A nanobody against a hemerythrin-like protein

A histidine sat on one of the target's helices, with a phenylalanine and two aspartates nearby and a largely nonpolar helical stretch alongside. This was the site of a nanobody designed against a hemerythrin-like domain-containing protein from Actinomycetota. All structures and binding effects here were computed, and none was measured in an experiment.

The target sequence: MCSYCGCKDIDLIGRYMDEHEQLVNELGILRRACDKQDLDAVQAACAHLAGLMQPHFDSEERSLFAVLREDEDFTEHVDDLCAEHGDLWGLFDAVKQGDFGGYKAFEDRLRVHMDREDNGLFPAAAVSLDGPSWERIMELA

The starting nanobody, numbered sequentially along its chain: QVQLVESGGGLVQAGGSLRLSCAASGSIFRAIYTGWYRQAPGKQRELVAAISRKGITLYADSVKGRFTLSRDNAKNTVYLQMNSLKPEDTAVYYCNVFSDEIYWGQGTQVTVSS

The two are predicted to dock like this:
Amino acid sequence: MCSYCGCKDIDLIGRYMDEHEQLVNELGILRRACDKQDLDAVQAACAHLAGLMQPHFDSEERSLFAVLREDEDFTEHVDDLCAEHGDLWGLFDAVKQGDFGGYKAFEDRLRVHMDREDNGLFPAAAVSLDGPSWERIMELA
Amino acid sequence: QVQLVESGGGLVQAGGSLRLSCAASGSIFRAIYTGWYRQAPGKQRELVAAISRKGITLYADSVKGRFTLSRDNAKNTVYLQMNSLKPEDTAVYYCNVFSDEIYWGQGTQVTVSS
Repeated sequence: MCSYCGCKDIDLIGRYMDEHEQLVNELGILRRACDKQDLDAVQAACAHLAGLMQPHFDSEERSLFAVLREDEDFTEHVDDLCAEHGDLWGLFDAVKQGDFGGYKAFEDRLRVHMDREDNGLFPAAAVSLDGPSWERIMELA
Repeated sequence: QVQLVESGGGLVQAGGSLRLSCAASGSIFRAIYTGWYRQAPGKQRELVAAISRKGITLYADSVKGRFTLSRDNAKNTVYLQMNSLKPEDTAVYYCNVFSDEIYWGQGTQVTVSS
């Protein structure tokens, strides 16, 4: 959990980090369902996880990432993170359709993705963007 | 590619000071930010201090006023001066650079005894 000055004071970053914690909790539920090879339980866990992932990824892409993409320092970083969202949906869909052994790759990739945001992009945005940029980001979120 | 080597960790009594150094093999002055993270046993890694390319600093509330981050661009080195150390500061400290990629050092142990 982030406790550094500035980052937590930006409501959107705090929200996204809280959503990352919710995603981590739901990964545990999905893992148990996959370990039991219980398709009904897997699909129920996937439905709940998708309900968290979709609005979270959408909000990032239309707001924080869109504004950061205008800054040359951030363009490649946010393009890569957007591509990772697509890759994560692909891994997710395979697990949802019964590739339960694929859960490990999905979890590992999602955790690395969230770490790159929590411990990379979010602090970088917090020290780099000005007030007007944050106002625009918050309106789009 | 940037490689990061931390130094300056060690054992120190509460109230003491240590100065950590992070030497980079490539230029860090174009990095979006450079900073220090720490990880205590059984805990998640947390940001301690960061400095942006423009020199704007960010500190964790738990270290504000006690730790000072500085950067020497000519030496490609960032420093963390840690004063008034507490047992709660015990952790492995990692140097971090956010540029074209996110680069991490291997860490240096800081142990603060009572």

At the start, the binder's CDR1 loop lay against the target's Asp73, Phe74, Pro123 and Ala124. CDR2 covered the target's Tyr4 and Val127 and made a salt bridge to Asp73, while CDR3 reached its His77, Arg116, Gly120, Leu121 and Ala124. Each trial mutated the running best, initially this design.

The first trial put arginine in place of Phe98 in CDR3, and the predicted verdict was a large loss. The ring had rested against the target's His77, Gly120, Leu121 and Ala124, whereas the mutant could not be placed reliably. This mostly nonpolar patch probably tolerated a charge poorly.

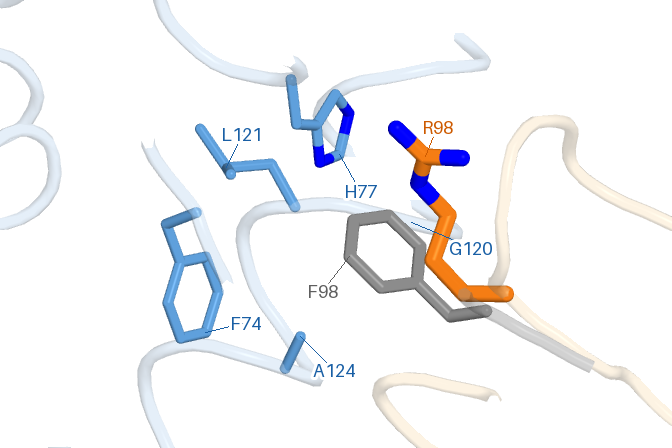
Arginine in place of Phe98 near the target's His77, Gly120 and Leu121, with the old side chain gray, the new one orange and target residues blue. These views use one predicted model apiece and draw its polar contacts as dashes; the text follows the consensus of the predictions, so the two can differ.

With phenylalanine in place of Tyr33 in CDR1, the binder was predicted to grip about as tightly. Both rings touched the target's Pro123 and Ala124, suggesting that the hydroxyl contributed little. The binder's Trp104 also met the target's Asn119, but the starting design stayed.

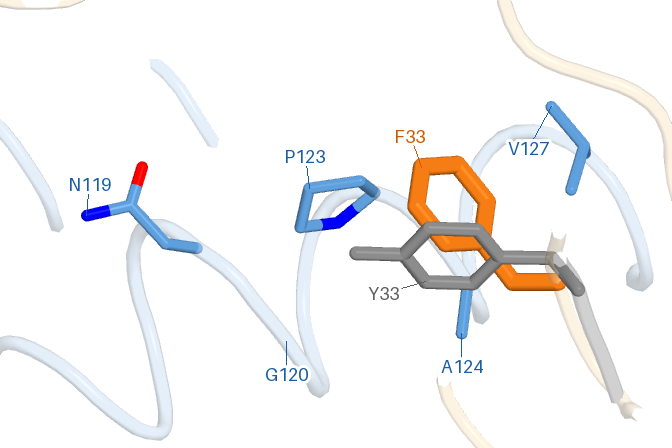
Phenylalanine in place of Tyr33, with the target's Pro123 and Ala124.

The variant with tryptophan in place of Ser52 in CDR2 looked like a far worse binder in the prediction. Serine had sat against the target's Val127, and no dependable binding position emerged with tryptophan. There was probably too little room for its double ring.

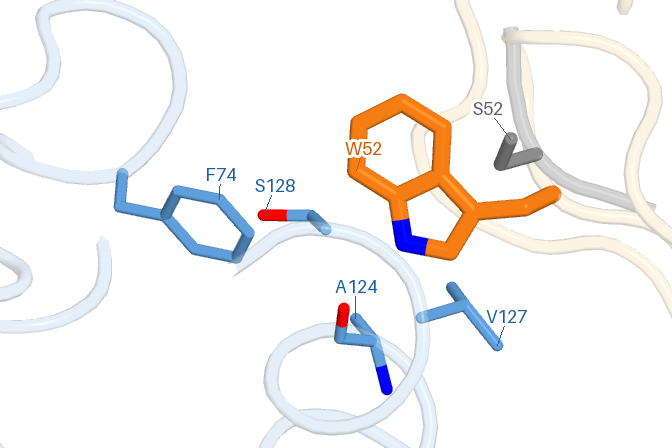
Tryptophan in place of Ser52, with the target's Val127 and Ser128.

Isoleucine in place of Leu58 in CDR2 left predicted binding essentially where it was. Both isomers touched the target's Tyr4 and Val127, so the branch point seemed unimportant. The mutation was not kept.

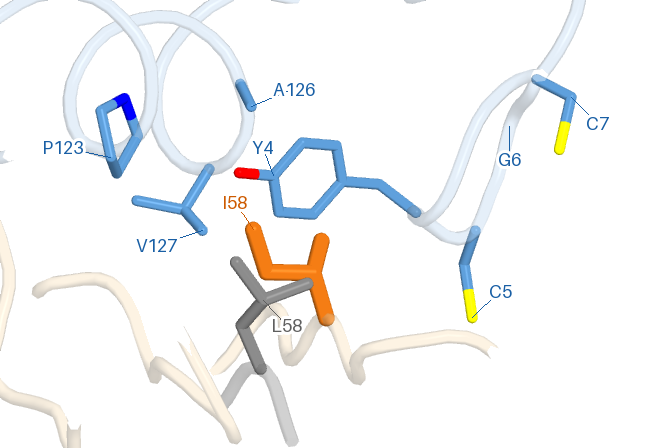
Isoleucine in place of Leu58, with the target's Tyr4 and Val127.

With prolines in place of both Ile32 in CDR1 and Ser52, the modelled interaction lost a great deal of strength. The original residues had touched the target's Asp73 and Phe74, and its Val127, respectively; now the binder's placement was uncertain. Proline restricts the backbone, and either mutation might have distorted its loop.

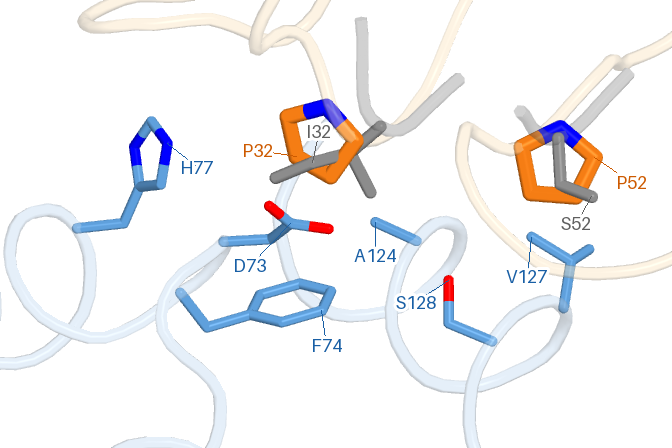
Prolines in place of Ile32 and Ser52, with the target's Asp73, Phe74 and Val127.

Next came arginine in place of Ile32 with valine in place of Ile56 in CDR2, and the computed verdict was a heavy loss. No trustworthy complex resulted. Ile56 had only grazed the target's Val127, so removing Ile32's nonpolar contact with the target's Phe74 was the likelier cause, though this was not isolated.

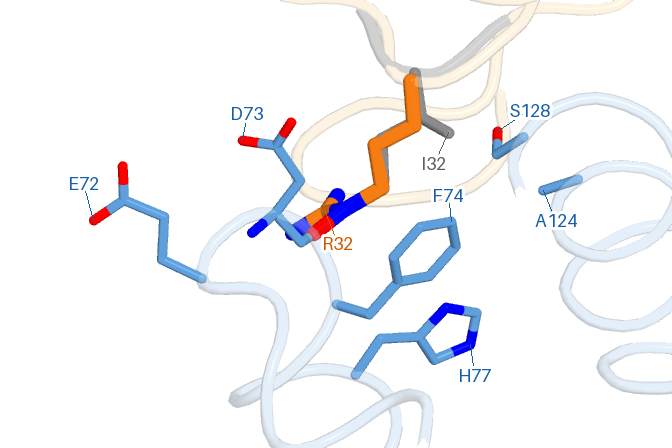
Arginine in place of Ile32, with the target's Asp73, Phe74 and His77.

The form with phenylalanine in place of Asn96 in CDR3 was predicted to grip far less tightly. The asparagine had made no consistent target contact, yet the mutant had no reliable placement. Lost contacts could not explain this; perhaps the ring crowded neighboring residues.

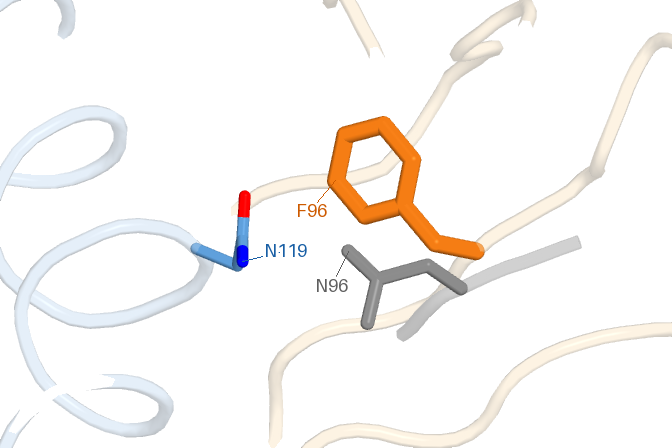
Phenylalanine in place of Asn96, with the target's Asn119.

With isoleucine in place of Ser99 in CDR3, the model looked like a better binder than the running best. The position's backbone hydrogen bond to the target's His77 persisted. Elsewhere, Ile32 gained the target's His77 and Ala124, and Lys54 formed a salt bridge with the target's Asp71. Meanwhile Tyr37 lost its hydrogen bond to the target's Asn119, and Phe98 left the target's Ala124. The benefit seemed indirect, perhaps a reseating of the loops, and this became the running best.

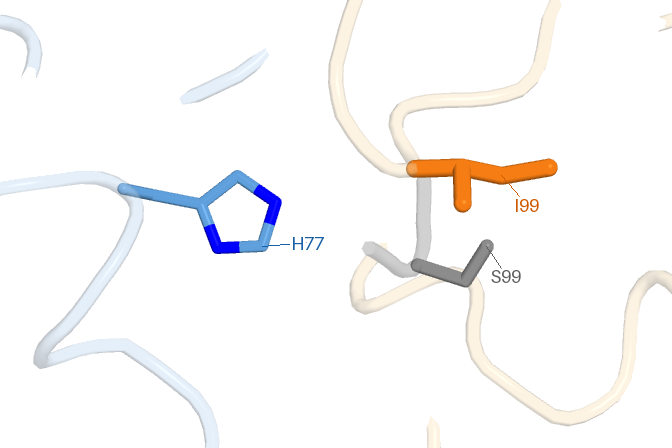
Isoleucine in place of Ser99, with the target's His77.

Lysine in place of Ile56, together with methionine in place of Leu58, pushed predicted binding upward. Methionine kept the contacts that leucine by then made with the target's Ala126 and Val127. Lysine traded firm contact with the target's Val127 for a light brush along Val127, Ser128 and Leu129. The target's Asp73 gained contact with the binder's Arg53 and lost it with Ile32. Neither mutation could be credited alone, and both were carried forward.

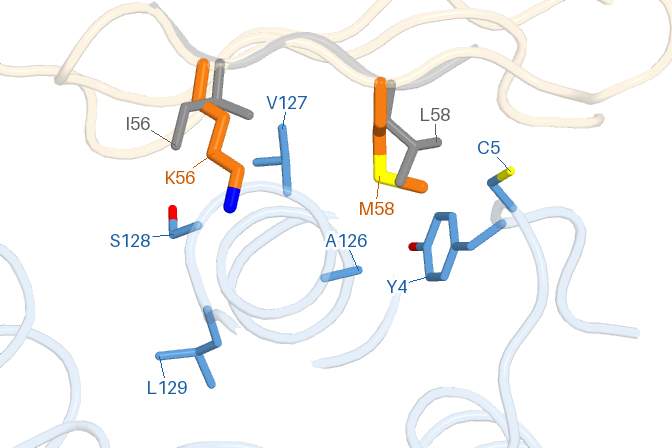
Methionine in place of Leu58 and lysine in place of Ile56, with the target's Ala126, Val127, Ser128 and Leu129.

With serine in place of Lys56 and glycine in place of Asn96, the computed interaction lost strength against the running best. Serine only skimmed the target's Val127. Asn96 had by now acquired a hydrogen bond to the backbone of the target's Asn119, which glycine lacked. Lys54 also lost a salt bridge to the target's Asp73, so these missing polar links may have contributed.

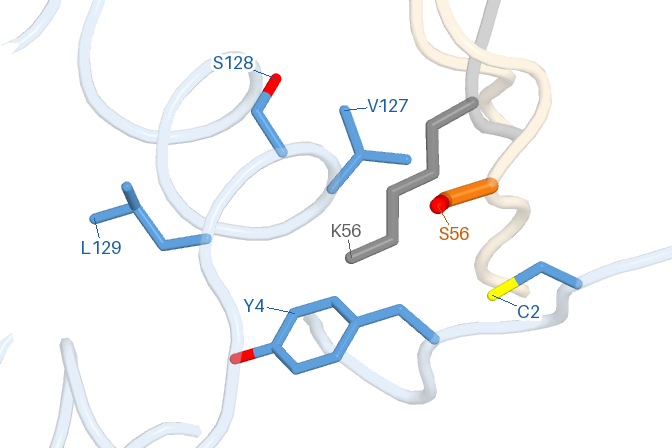
Serine in place of Lys56, with the target's Val127, Ser128 and Leu129.

Proline in place of Tyr33, with leucine in place of Tyr59 in CDR2, brought a large predicted loss. Proline kept the target's Ala124 but not Pro123, while leucine, at a position previously without steady contact, brushed the target's Tyr4 and Cys5. The binder shifted, taking Ile32 off the target's Phe74, His77 and Ala124. Proline may have bent CDR1, although the leucine could also have been responsible.

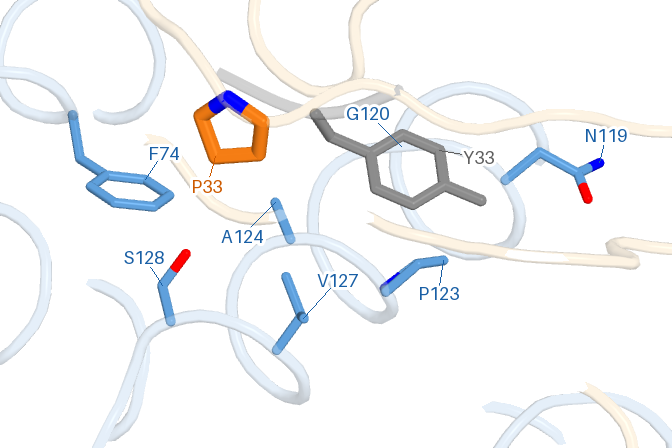
Proline in place of Tyr33, with the target's Pro123 and Ala124.

Carrying isoleucine in place of Phe98 and tyrosine in place of Ile102 in CDR3, the binder was expected to grip less tightly. Position 98 retained the target's His77 and Gly120 but lost Leu121; position 102 retained its Arg116 and Gly120 but lost Asn119. Asn96's hydrogen bond and Lys54's bridge to the target's Asp73 also disappeared. Moving bulk between these positions may have spoiled the loop's fit.

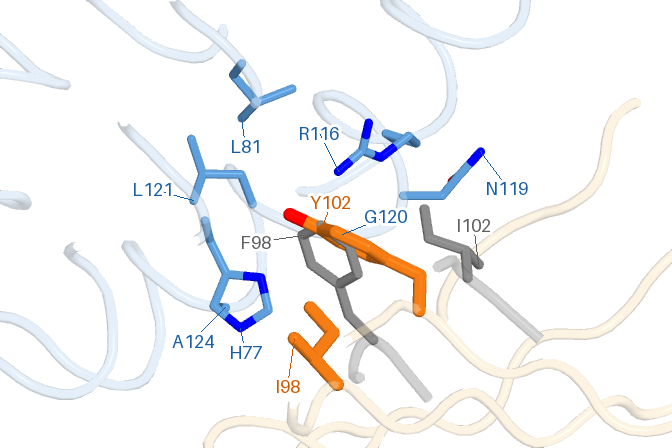
Tyrosine in place of Ile102 and isoleucine in place of Phe98, with the target's His77, Arg116, Gly120 and Leu121.

The variant with arginines in place of Ile32 and Tyr59 looked far worse than the running best in the model. Arg32 hydrogen-bonded to the backbone of the target's Asp73 and still touched Phe74, but gave up His77 and Ala124. Arg59 just reached the target's Tyr4, and Ile99 lost its hydrogen bond. Both pairs containing Arg32 had thus fared badly, hinting that this position suited a nonpolar residue.

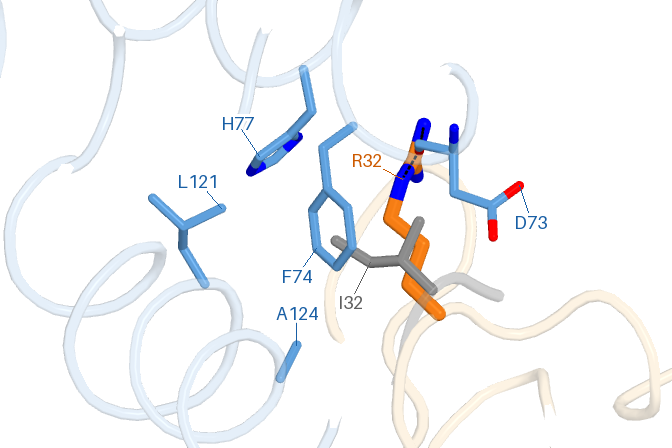
Arginine in place of Ile32, with the target's Asp73, Phe74, His77 and Ala124.

Arginine in place of Lys54 in CDR2, plus leucine in place of Phe98, moved predicted binding neither way. Arginine preserved the salt bridges to the target's Asp71 and Asp73. Leucine held the target's His77 and Gly120 without Leu121, and Ile99's hydrogen bond lapsed. Neither lost contact seemed essential, nor did a ring at 98, but the pair was not adopted.

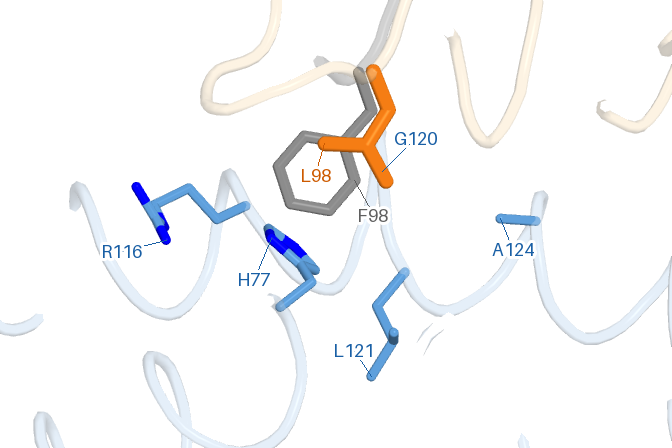
Leucine in place of Phe98, with the target's His77, Gly120 and Leu121.

With phenylalanine in place of Met58 and arginine in place of Tyr59, the predicted interaction weakened. Methionine had lain against the target's Ala126 and Val127, whereas the ring touched its Cys5 instead. Neither residue at 59 made steady contact. The rigid ring may have fitted less well than an aliphatic chain, though the arginine could not be excluded.

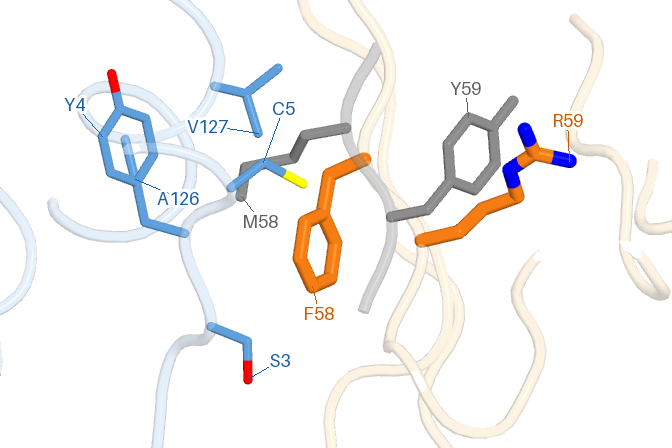
Phenylalanine in place of Met58 and arginine in place of Tyr59, with the target's Cys5, Ala126 and Val127.

For tyrosine in place of Phe98 with valine in place of Ile102, the computed verdict was a gain. Tyrosine kept the target's His77, Gly120 and Leu121 and added Arg116. Valine stayed against the target's Arg116 and Asn119 but left Gly120, and Ile32 regained the target's Asp73. The smaller valine may have made room for tyrosine's hydroxyl. The pair joined the running best.

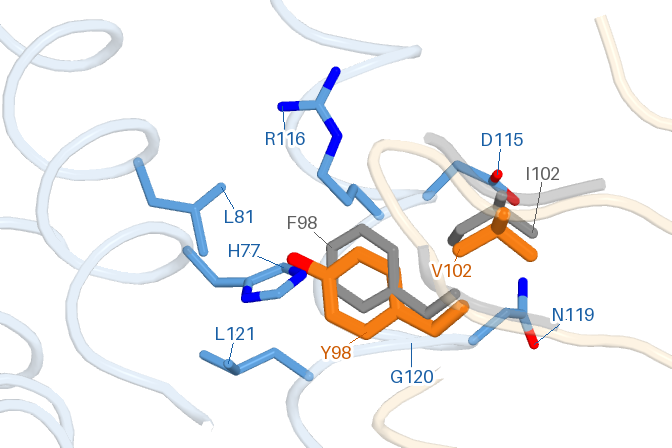
Tyrosine in place of Phe98 and valine in place of Ile102, with the target's His77, Arg116, Asn119 and Gly120.

With leucine in place of Ile28 and valine in place of Tyr33, both in CDR1, the predicted grip was about as tight. Position 28 made no lasting target contact either way. Valine kept the target's Ala124 without Pro123, suggesting that a ring was dispensable here. Neither mutation was retained.

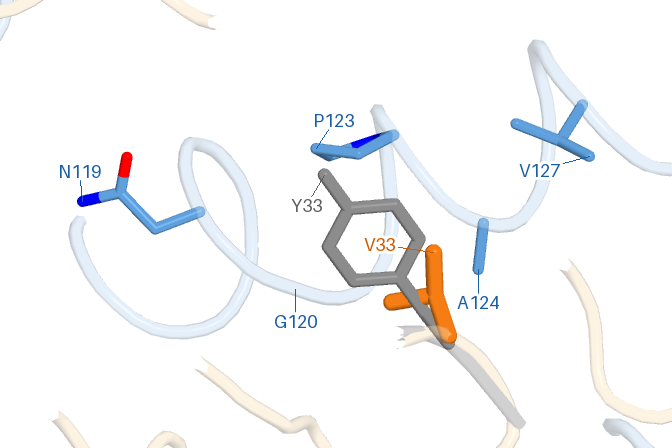
Valine in place of Tyr33, with the target's Pro123 and Ala124.

The variant with isoleucine in place of Thr57 in CDR2 was modelled as neither better nor worse. Both side chains only grazed the target's Val127, probably too lightly for added nonpolar surface to matter, and threonine stayed.

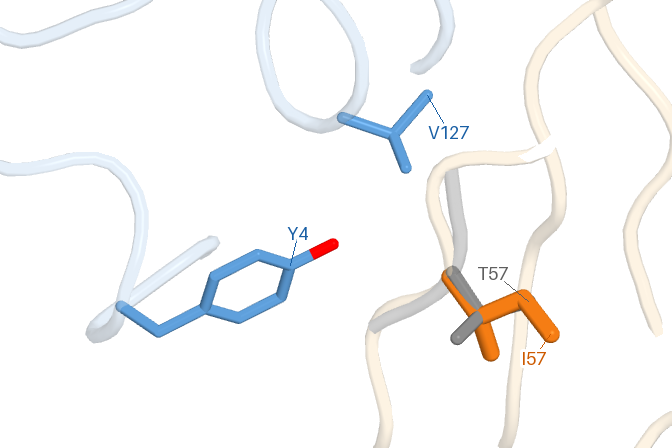
Isoleucine in place of Thr57, with the target's Tyr4 and Val127.

The best design overall carried Lys56, Met58, Tyr98, Ile99 and Val102. It was predicted to bind far better than the start, with a confidently modelled interface.

Its sequence: QVQLVESGGGLVQAGGSLRLSCAASGSIFRAIYTGWYRQAPGKQRELVAAISRKGKTMYADSVKGRFTLSRDNAKNTVYLQMNSLKPEDTAVYYCNVYIDEVYWGQGTQVTVSS

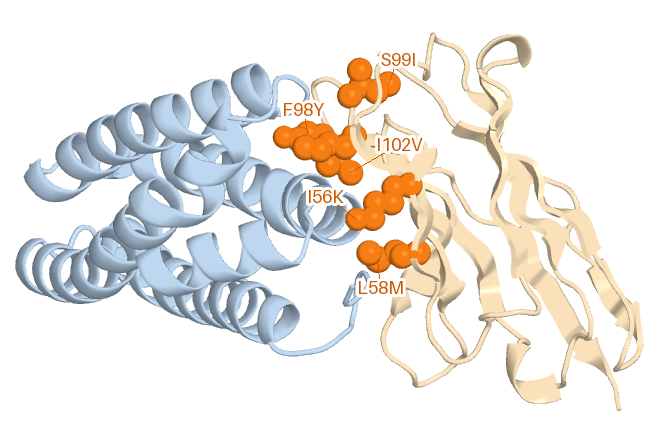
The final complex, with the target pale blue, the binder pale orange and side chains that differ from the start as orange spheres.

Against this target, the predictions favored nonpolar contact with polar links around it. They favored isoleucine at binder position 32, against the target's Phe74 and His77, and a large uncharged side chain at 98, over its His77 and Gly120, best as tyrosine paired with Val102. Isoleucine at 99 was the only gain traced to one mutation. Near the target's Val127, they favored a small residue at 52 and an aliphatic chain at 58, best as methionine paired with Lys56. The best design also kept positive charges at 53 and 54 facing the target's acidic Asp71 and Asp73 loop, and Asn96 bonded to the backbone of its Asn119.

The predictions argued against arginine at 98 and bulky rings at 52 or 96. Less certainly, because these came in pairs, they disfavored arginine at 32, proline at 32, 33 or 52, glycine at 96, rings at 58 or 102, and replacing Tyr59.